# Minibinder substitutions at a mixed polar and nonpolar site on GreA

This site asks a small helical binder to match a surface where aliphatic side chains, tyrosines and carboxylates lie close together across strands, loops and the start of a helix. The target is transcription elongation factor GreA from unclassified Candidatus Bipolaricaulota. All structures and effects on binding described here come from computational prediction, with no laboratory measurement behind them.

Target sequence: MAQEILLTKEGYERNKAELERLEHRLYKEIPERLKEAKAHGGDLRENKEYIYLKEEQEFIEREVRRLRELLENARIISEDEIRADQVGIGTRVTLEDTETRTFETYTLVSPAEVDLLRNRIGIDSPVGEALMGHSRGETIVVQTPAGKLKYRILGIERG

Starting binder: MTERERQAARLWEMRAAELERAERRGEDPRPVFERMQLIFLLYPGEAPERILEERARENTYLRLFLERVRRAS

Predicted starting complex, target first:
């Protein structure tokens, strides 16, 4: 029925902690705050707070459903399943730009775990797709609207 | 706007600031150009022009980068 979503143990625990945090917000904090906002009566500030809390409640309800489904369908990749000899989900890859001699490090993750600011890139991104299955020492070439990029894979680690 | 789109926009802004700093300091822009090119590949569909055009009016390195993008398209 549902498609398996591959997560590292760290990824699973991170999403589980977020779900628990959101459930506490949804089922405990927000109902208490809504009760307080209603008890004050017709103040405009109370009406604005009530409206914002209802909007947050709706957003969190959707996020809770998404995270429950994600975790229900998750398969945790063990450390032994993450190969360090080729790029795959759960690996951290160090790349050298062969022209500028600068270095980039990215961790390949499922699309649900993308975090560009922490260098977690999706296996569905163009760079992720270009890296998948390649080994240390190989060079990948990718096209951009501003030209070509050439990266040599310097290292692959379990991420 | 999706979270991916928001993250991409932040990266464009960060790289623009780096390029502006490089111009003020007279530094080689190429390392920053390469990192900016990489944004297209991390999550394509995030157009840099809307984010960068105003800043490029006062920054030569940003103008040069946008010209490369326009010629390649």
């Amino acid at each position: 029925m549902a498609q398996e979503i591959l997560l590292t143990k760290e990824g699973y625990e991170r999403n589980k902690a977020e779900l628990e945090r959101l459930e506490h917000r949804l089922y405990k904090e927000i109902p208490e705050r809504l009760k307080e906002a209603k008890a004050h009566g017709g103040d405009l500030r109370e009406n604005k707070e009530y409206i914002y809390l209802k909007e947050e409640q709706e957003f969190i309800e959707r996020e809770v459903r998404r995270l429950r489904e994600l975790l229900e369908n998750a398969r945790i990749i063990s450390e032994d399943e993450i190969r360090a000899d080729q790029v795959g989900i759960g690996t951290r890859v160090t790349l050298e730009d062969t022209e500028t001699r600068t270095f980039e490090t990215y961790t390949l993750v499922s699309p649900a775990e993308v975090d560009l600011l922490r260098n977690r890139i999706g296996i569905d991104s163009p760079v992720g797709e270009a890296l998948m299955g390649h080994s240390r020492g190989e060079t990948i070439v990718v096209q951009t609207p501003a030209g070509k990029l050439k990266y040599r894979i310097l290292g692959i680690e379990r991420g | 706007m999706t979270e991916r789109e928001r993250q991409a926009a932040r990266l464009w802004e960060m790289r623009a600031a780096e390029l502006e700093r490089a111009e003020r300091r007279g530094e080689d822009p190429r390392p920053v150009f390469e990192r900016m090119q990489l944004i297209f590949l991390l999550y394509p569909g995030e157009a840099p022009e809307r984010i960068l055009e105003e800043r490029a009016r006062e920054n030569t390195y940003l103008r040069l980068f946008l010209e490369r993008v326009r010629r390649a398209s």

Substitutions are always in the 73-residue binder, and every residue numbered 97 or higher belongs to the target. Each step is compared with the running best, initially the starting design.

## Helix 2 and the target's sheet

Step 1 is Q37L. In helix 2, the binder's Gln37 hydrogen-bonds to target Thr144 and lies against Ala146 and Leu149. The variant scores below the running best and is dropped. It cannot be placed reliably on the target, so the reason is an inference: leucine offers similar bulk but none of the amide's hydrogen bonding.

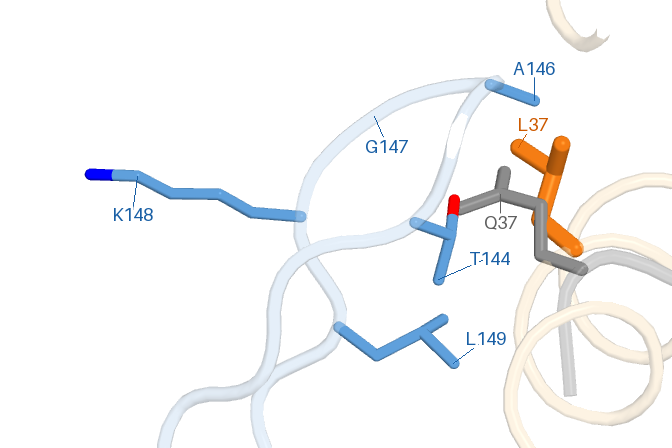
Q37L overlaid on the earlier pose near Thr144, Ala146 and Leu149, with the old side chain gray, the new one orange and target residues blue. Only one of the repeated predictions is pictured each time, with dashes for its possible hydrogen bonds; the discussion ignores those that don't recur across predictions.

Step 2 combines E34Q+Q37A+L41R. Glu34 sits near the target's acidic Asp97 and Glu99, and Gln37 bonds to Thr144. Leu41 nestles among Pro126, Val127, Val142 and Thr144, with a backbone-to-backbone hydrogen bond to Val127. The calculation disfavors the set. No dependable complex emerges, and putting a charge in Leu41's largely nonpolar pocket is one plausible cost.

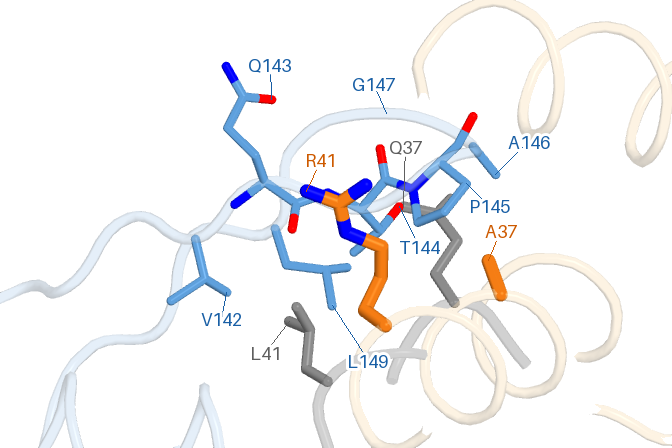
L41R and Q37A overlaid on the earlier pose, beside target Val142, Thr144 and Leu149.

Step 3 makes L11E+M14Y+L41S. In helix 1, Leu11 rests on target Leu117 and Met14 grazes it, while Leu41 fills its pocket. This combination is computed to be unfavorable. Its binding geometry is uncertain, but exchanging both leucines for polar residues probably sacrifices nonpolar burial.

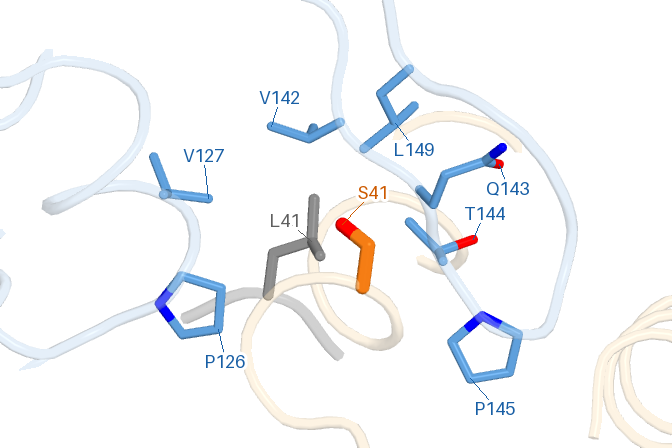
L41S overlaid on the earlier pose, among target Pro126, Val127, Val142 and Thr144.

Step 4 is L11V+L42K+R68V. Leu11 meets target Leu117, Leu42 in helix 2 lies against Tyr106 and Ile121, and Arg68 in helix 4 brushes Pro145 and Ala146. The result scores below the starting design, which remains the running best. The model gives no trustworthy placement. Lysine may suit Leu42's nonpolar neighbors poorly, though its effect is not isolated.

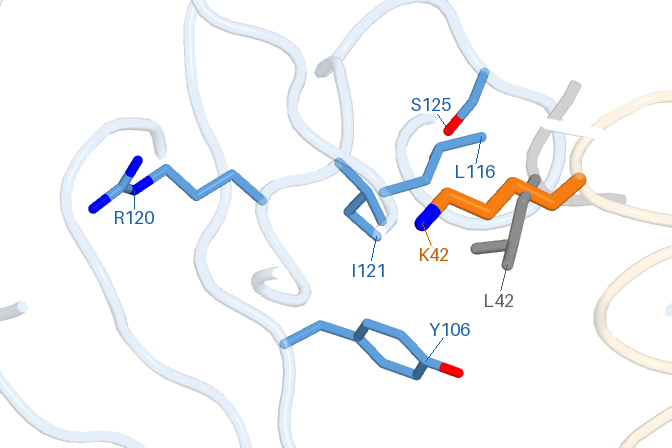
L42K overlaid on the earlier pose, near target Tyr106, Leu116 and Ile121.

## The acidic patch and the tyrosines

Step 5 makes E34R alone. The binder's Glu34 touches target Thr100 and Leu149, with its negative charge close to Asp97 and Glu99. The variant scores far above the running best and replaces it. Arg34 keeps the Thr100 and Leu149 contacts, forms salt bridges with Asp97 and Glu99, and hydrogen-bonds to the backbone of Lys148. Elsewhere, the binder's Arg68 settles against Ala146. The likely explanation is that a repelling charge has given way to a side chain that can donate hydrogen bonds to the carboxylates.

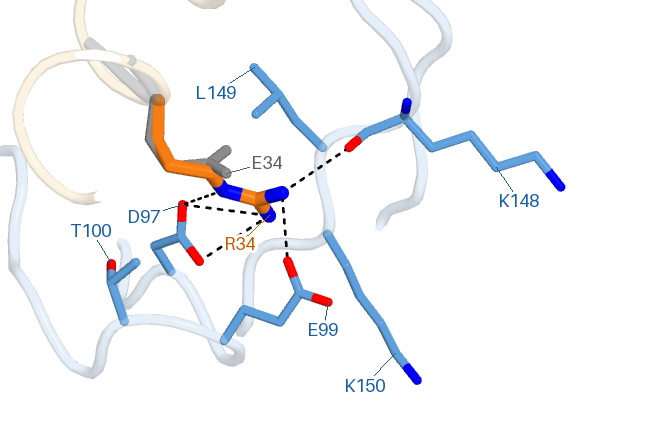
E34R with target Asp97, Glu99, Thr100, Lys148 and Leu149.

Step 6 is L38M+L42F+S73P. Leu38 in helix 2 contacts target Glu104, Tyr106, Leu149 and Tyr151, Leu42 contacts Tyr106 and Ile121, and the terminal Ser73 skims Pro145. The variant scores about level with the running best and is not kept. Met38 trades Glu104 for Val127, Phe42 adds Leu116, and Pro73 has no lasting contact. This area appears to accept other hydrophobic side chains without a net gain.

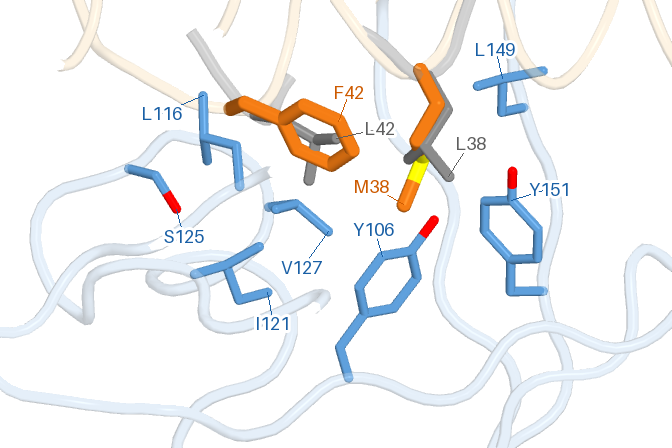
L38M and L42F with target Tyr106, Leu116, Ile121, Val127 and Tyr151.

Step 7 combines R4Q+A8V+L38N. In helix 1, Arg4 bonds to the backbone of target Pro111, touches Val114 and forms a salt bridge with Asp124, while Ala8 just reaches Leu116. Leu38 lies against Tyr106, Tyr151 and their neighbors. The set is favored by the calculation and becomes the running best.

Gln4 retains the Pro111 and Val114 contacts without the salt bridge, and Val8 stays marginal. Asn38 hydrogen-bonds to both tyrosines, whose hydroxyls allow a polar partner. The binder's Gln7 also gains a bond to Asp115, and Leu41 exchanges Pro126 for Leu149 and Tyr151. The new hydrogen bonds may contribute, but no single substitution can be credited.

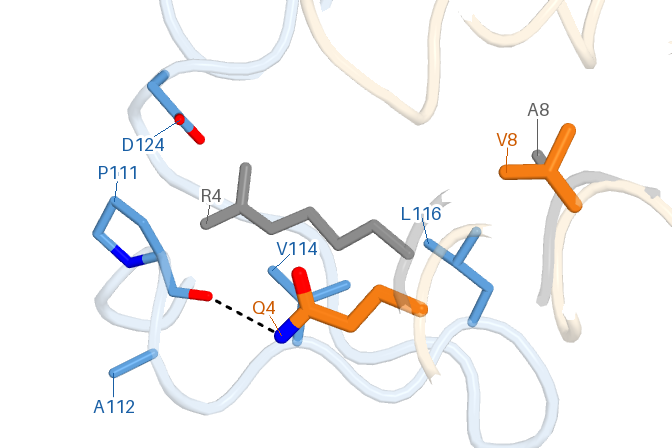
R4Q and A8V with target Pro111, Val114, Leu116 and Asp124.

## The Val127 pocket and its surroundings

Step 8 is L41G. Leu41 now contacts target Val127, Val142, Thr144, Leu149 and Tyr151. The substitution is computed to be strongly unfavorable. Gly41 makes only glancing contacts, the backbone bond to Val127 disappears, and the binder shifts, losing Gln4's bond to Pro111 as well. The leucine side chain probably anchors the wider interface by filling this pocket, and glycine may also loosen the helix.

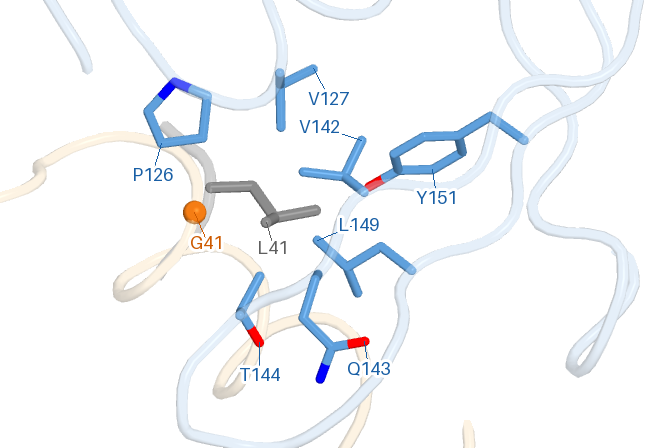
L41G with target Val127, Val142, Thr144, Leu149 and Tyr151.

Step 9 makes Q7Y+L41V+Y43K. Gln7 hydrogen-bonds to target Asp115 and the Leu116 backbone, Leu41 occupies the pocket, and the binder's loop residue Tyr43 leans on Val114 and Leu116. The variant scores far below the running best. Its contacts cannot be assigned reliably. Valine is shorter than leucine and less suited to a helix, which may matter, but the other substitutions could share the cost.

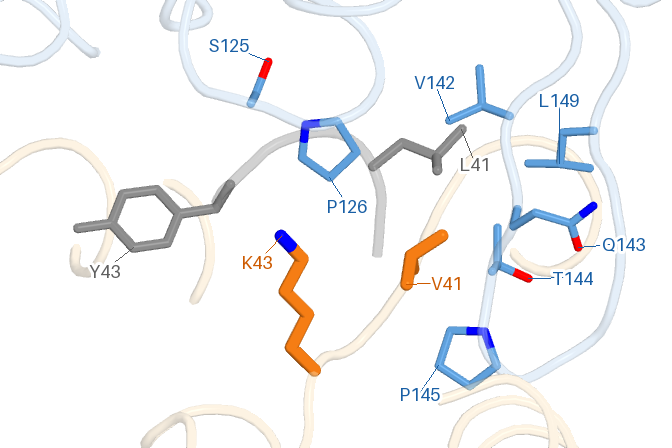
L41V and Y43K overlaid on the earlier pose, with target Pro126, Val142 and Thr144.

Step 10 is Q7Y+Q37L+L41Q. Gln7 and Leu41 start from those same contacts, and Gln37 rests against target Ala146 and Leu149. The calculation strongly disfavors this set. Tyr7 touches Leu116 and Leu117 without glutamine's hydrogen bonds, while Leu37 keeps its predecessor's neighbors. Gln41 holds the Val127 backbone bond and adds one to Tyr151, but leaves Val142 and Thr144. Poorer pocket filling and a looser helix 1 are both plausible causes.

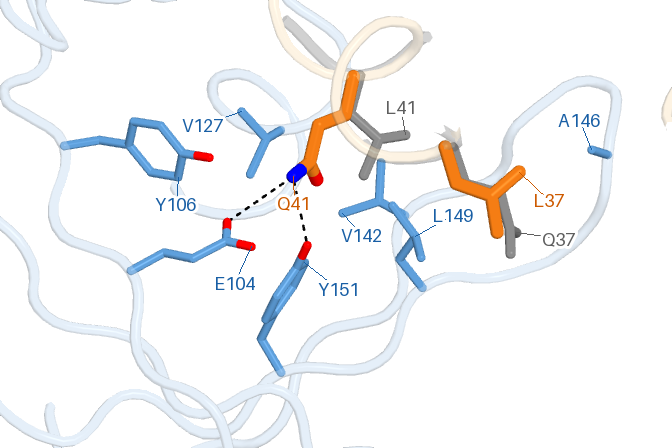
L41Q and Q37L with target Val127, Val142, Ala146, Leu149 and Tyr151.

Step 11 combines Q4R+R34Q+L41R. Gln4 bonds to the backbone of target Pro111, Arg34 pairs with Asp97 and Glu99, and Leu41 sits in the pocket. The result scores far below the running best, which is still the step 7 design. No clear binding mode is predicted. The cost of burying Arg41 is a reasonable suspect, although it cannot be separated from the other changes.

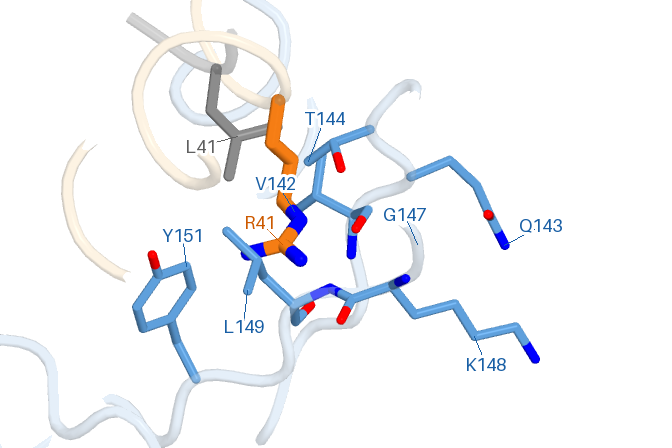
L41R overlaid on the earlier pose, near target Val142, Thr144, Leu149 and Tyr151.

## Along helix 2 and across to the Leu116 loop

Step 12 is R34N+N38L+T60P. Arg34 forms salt bridges with target Asp97 and Glu99, Asn38 bonds to Tyr106 and Tyr151, and Thr60 in helix 4 has no persistent target contact. The combination is computed to be favorable and is carried forward.

Asn34 hydrogen-bonds to both carboxylates, suggesting that a neutral donor can serve here. Leu38 regains its original contacts, while the binder's Pro31 meets Thr100 and Thr102 and its Arg35 forms a salt bridge with Glu104. Pro60 stays off the interface, so contacts do not explain any part it plays. Which substitution drives the gain is unresolved.

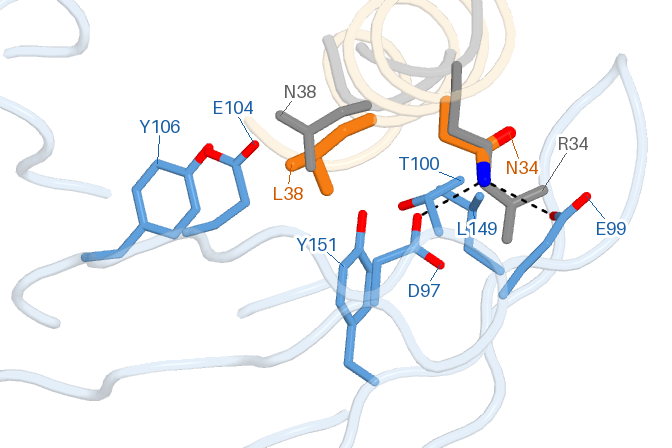
R34N and N38L with target Asp97, Glu99, Glu104, Tyr106 and Tyr151.

Step 13 makes Q7E+L41R+L42A. Gln7 bonds to target Asp115 and the Leu116 backbone, Leu41 again lies among Pro126, Val127, Val142 and Thr144, and Leu42 touches Tyr106. The set is heavily disfavored by the calculation. Without a reliable complex, chemistry can only suggest reasons: Glu7 may repel Asp115, Arg41 brings charge to the pocket, and Ala42 covers less of the tyrosine.

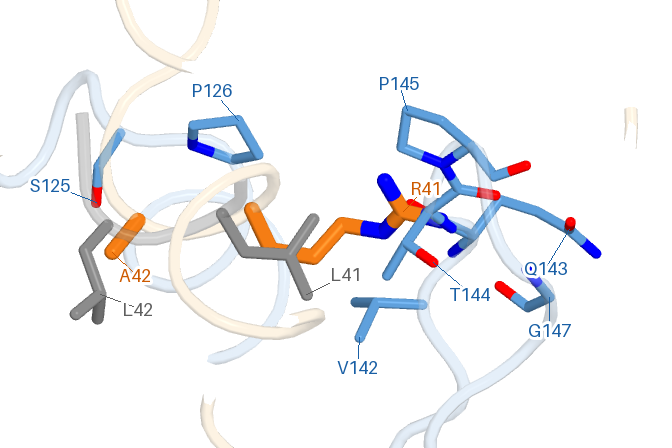
L41R and L42A overlaid on the earlier pose, with target Ser125, Pro126, Val142 and Thr144.

Step 14 is Q7M alone. Gln7 lies along target Asp115, Leu116 and Leu117, hydrogen-bonding to that loop. The variant scores below the running best. Met7 touches the same residues but forms no hydrogen bonds, and the binder also loses the contacts of Arg35 with Glu104 and Tyr43 with Leu116. Because the local packing survives, the amide is probably what makes glutamine useful here.

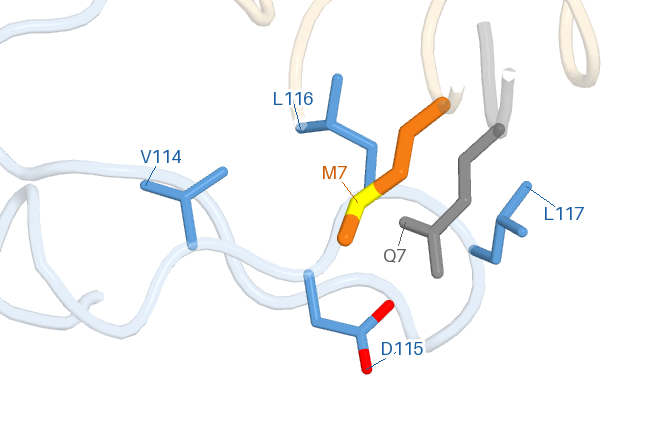
Q7M with target Asp115, Leu116 and Leu117.

Step 15 makes R30K in helix 2, where Arg30 only grazes target Glu99 and Thr100. The calculation finds essentially no difference, and Arg30 stays. Lys30 does reach Glu99 and form a salt bridge. An ion pair at the rim competes with water, which may explain why it adds so little.

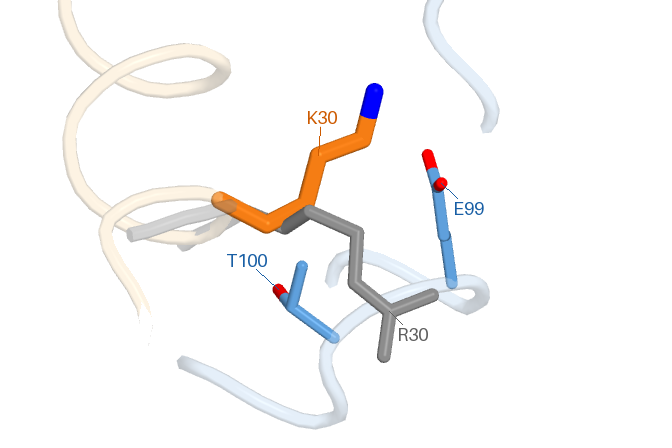
R30K with target Glu99 and Thr100.

Step 16 is L42D, replacing the leucine that rests on target Tyr106. This substitution is computed to be highly unfavorable. Asp42 leaves the tyrosine, lies against Leu116 and Ile121, and hydrogen-bonds to Ser125. In helix 1, Gln4 loses Pro111 and Val114, and Gln7 loses its bond to Asp115. The new hydrogen bond probably cannot repay the cost of stripping water from a carboxylate among nonpolar side chains.

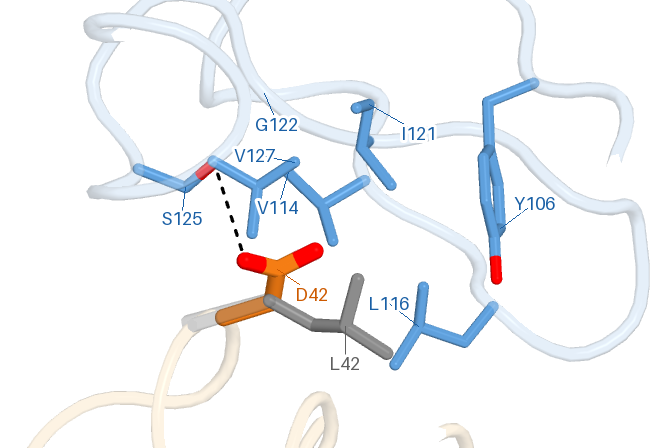
L42D with target Tyr106, Leu116, Ile121 and Ser125.

Step 17 combines N34Q+L41R+P48V. Asn34 bonds to target Asp97 and Glu99, Leu41 fills the pocket, and Pro48 in helix 3 makes no consistent target contact. The variant scores far below the running best. Gln34 keeps the bond to Glu99 but loses Asp97, and Val48 remains off the interface. Arg41 preserves the Val127 backbone bond and adds one to the Gln143 backbone, yet no longer packs against Val127. This fits a preference for a nonpolar occupant, though the other substitutions may contribute.

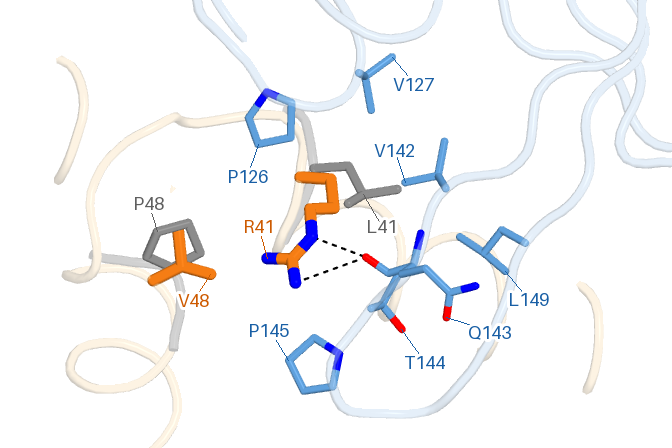
L41R and P48V with target Pro126, Val127, Val142, Gln143 and Thr144.

## The whole interface

The best design overall comes from step 12. It differs from the start by R4Q+A8V+E34N+T60P, scores far above it, and has a confidently predicted interface.

Final binder: MTEQERQVARLWEMRAAELERAERRGEDPRPVFNRMQLIFLLYPGEAPERILEERARENPYLRLFLERVRRAS

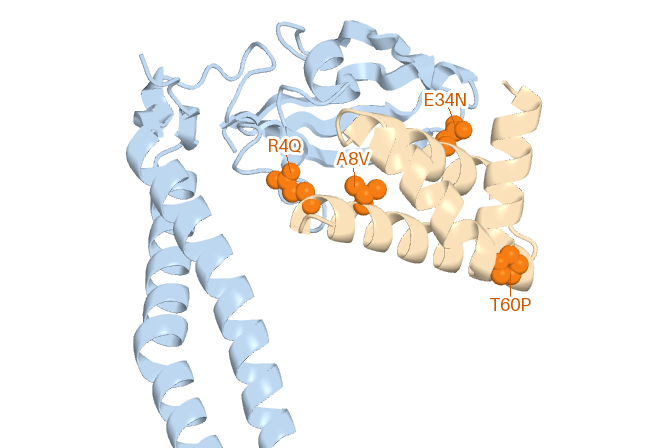
The final complex, with the target pale blue, the binder pale orange and side chains that differ from the start as orange spheres.

The predictions favor a hydrophobic center on helix 2. Leu41 fills the pocket formed by target Pro126, Val127, Val142 and Thr144, and every variant that replaces it scores lower, although only glycine is tested alone. Position 42 suits a sizable nonpolar residue against Tyr106, with leucine retained and phenylalanine tolerated in combination. Position 38 is more permissive, since leucine, methionine and asparagine all appear in competitive designs.

Around that center, the predictions favor hydrogen-bonding side chains. These are arginine or asparagine at binder position 34 facing Asp97 and Glu99, glutamine at 37 near Thr144, and glutamine at 7 for Asp115 and the Leu116 backbone. They argue against an acidic residue at 34 or 42, against replacing the amides at 7 and 37 with nonpolar groups, and against a small, polar or charged residue at 41.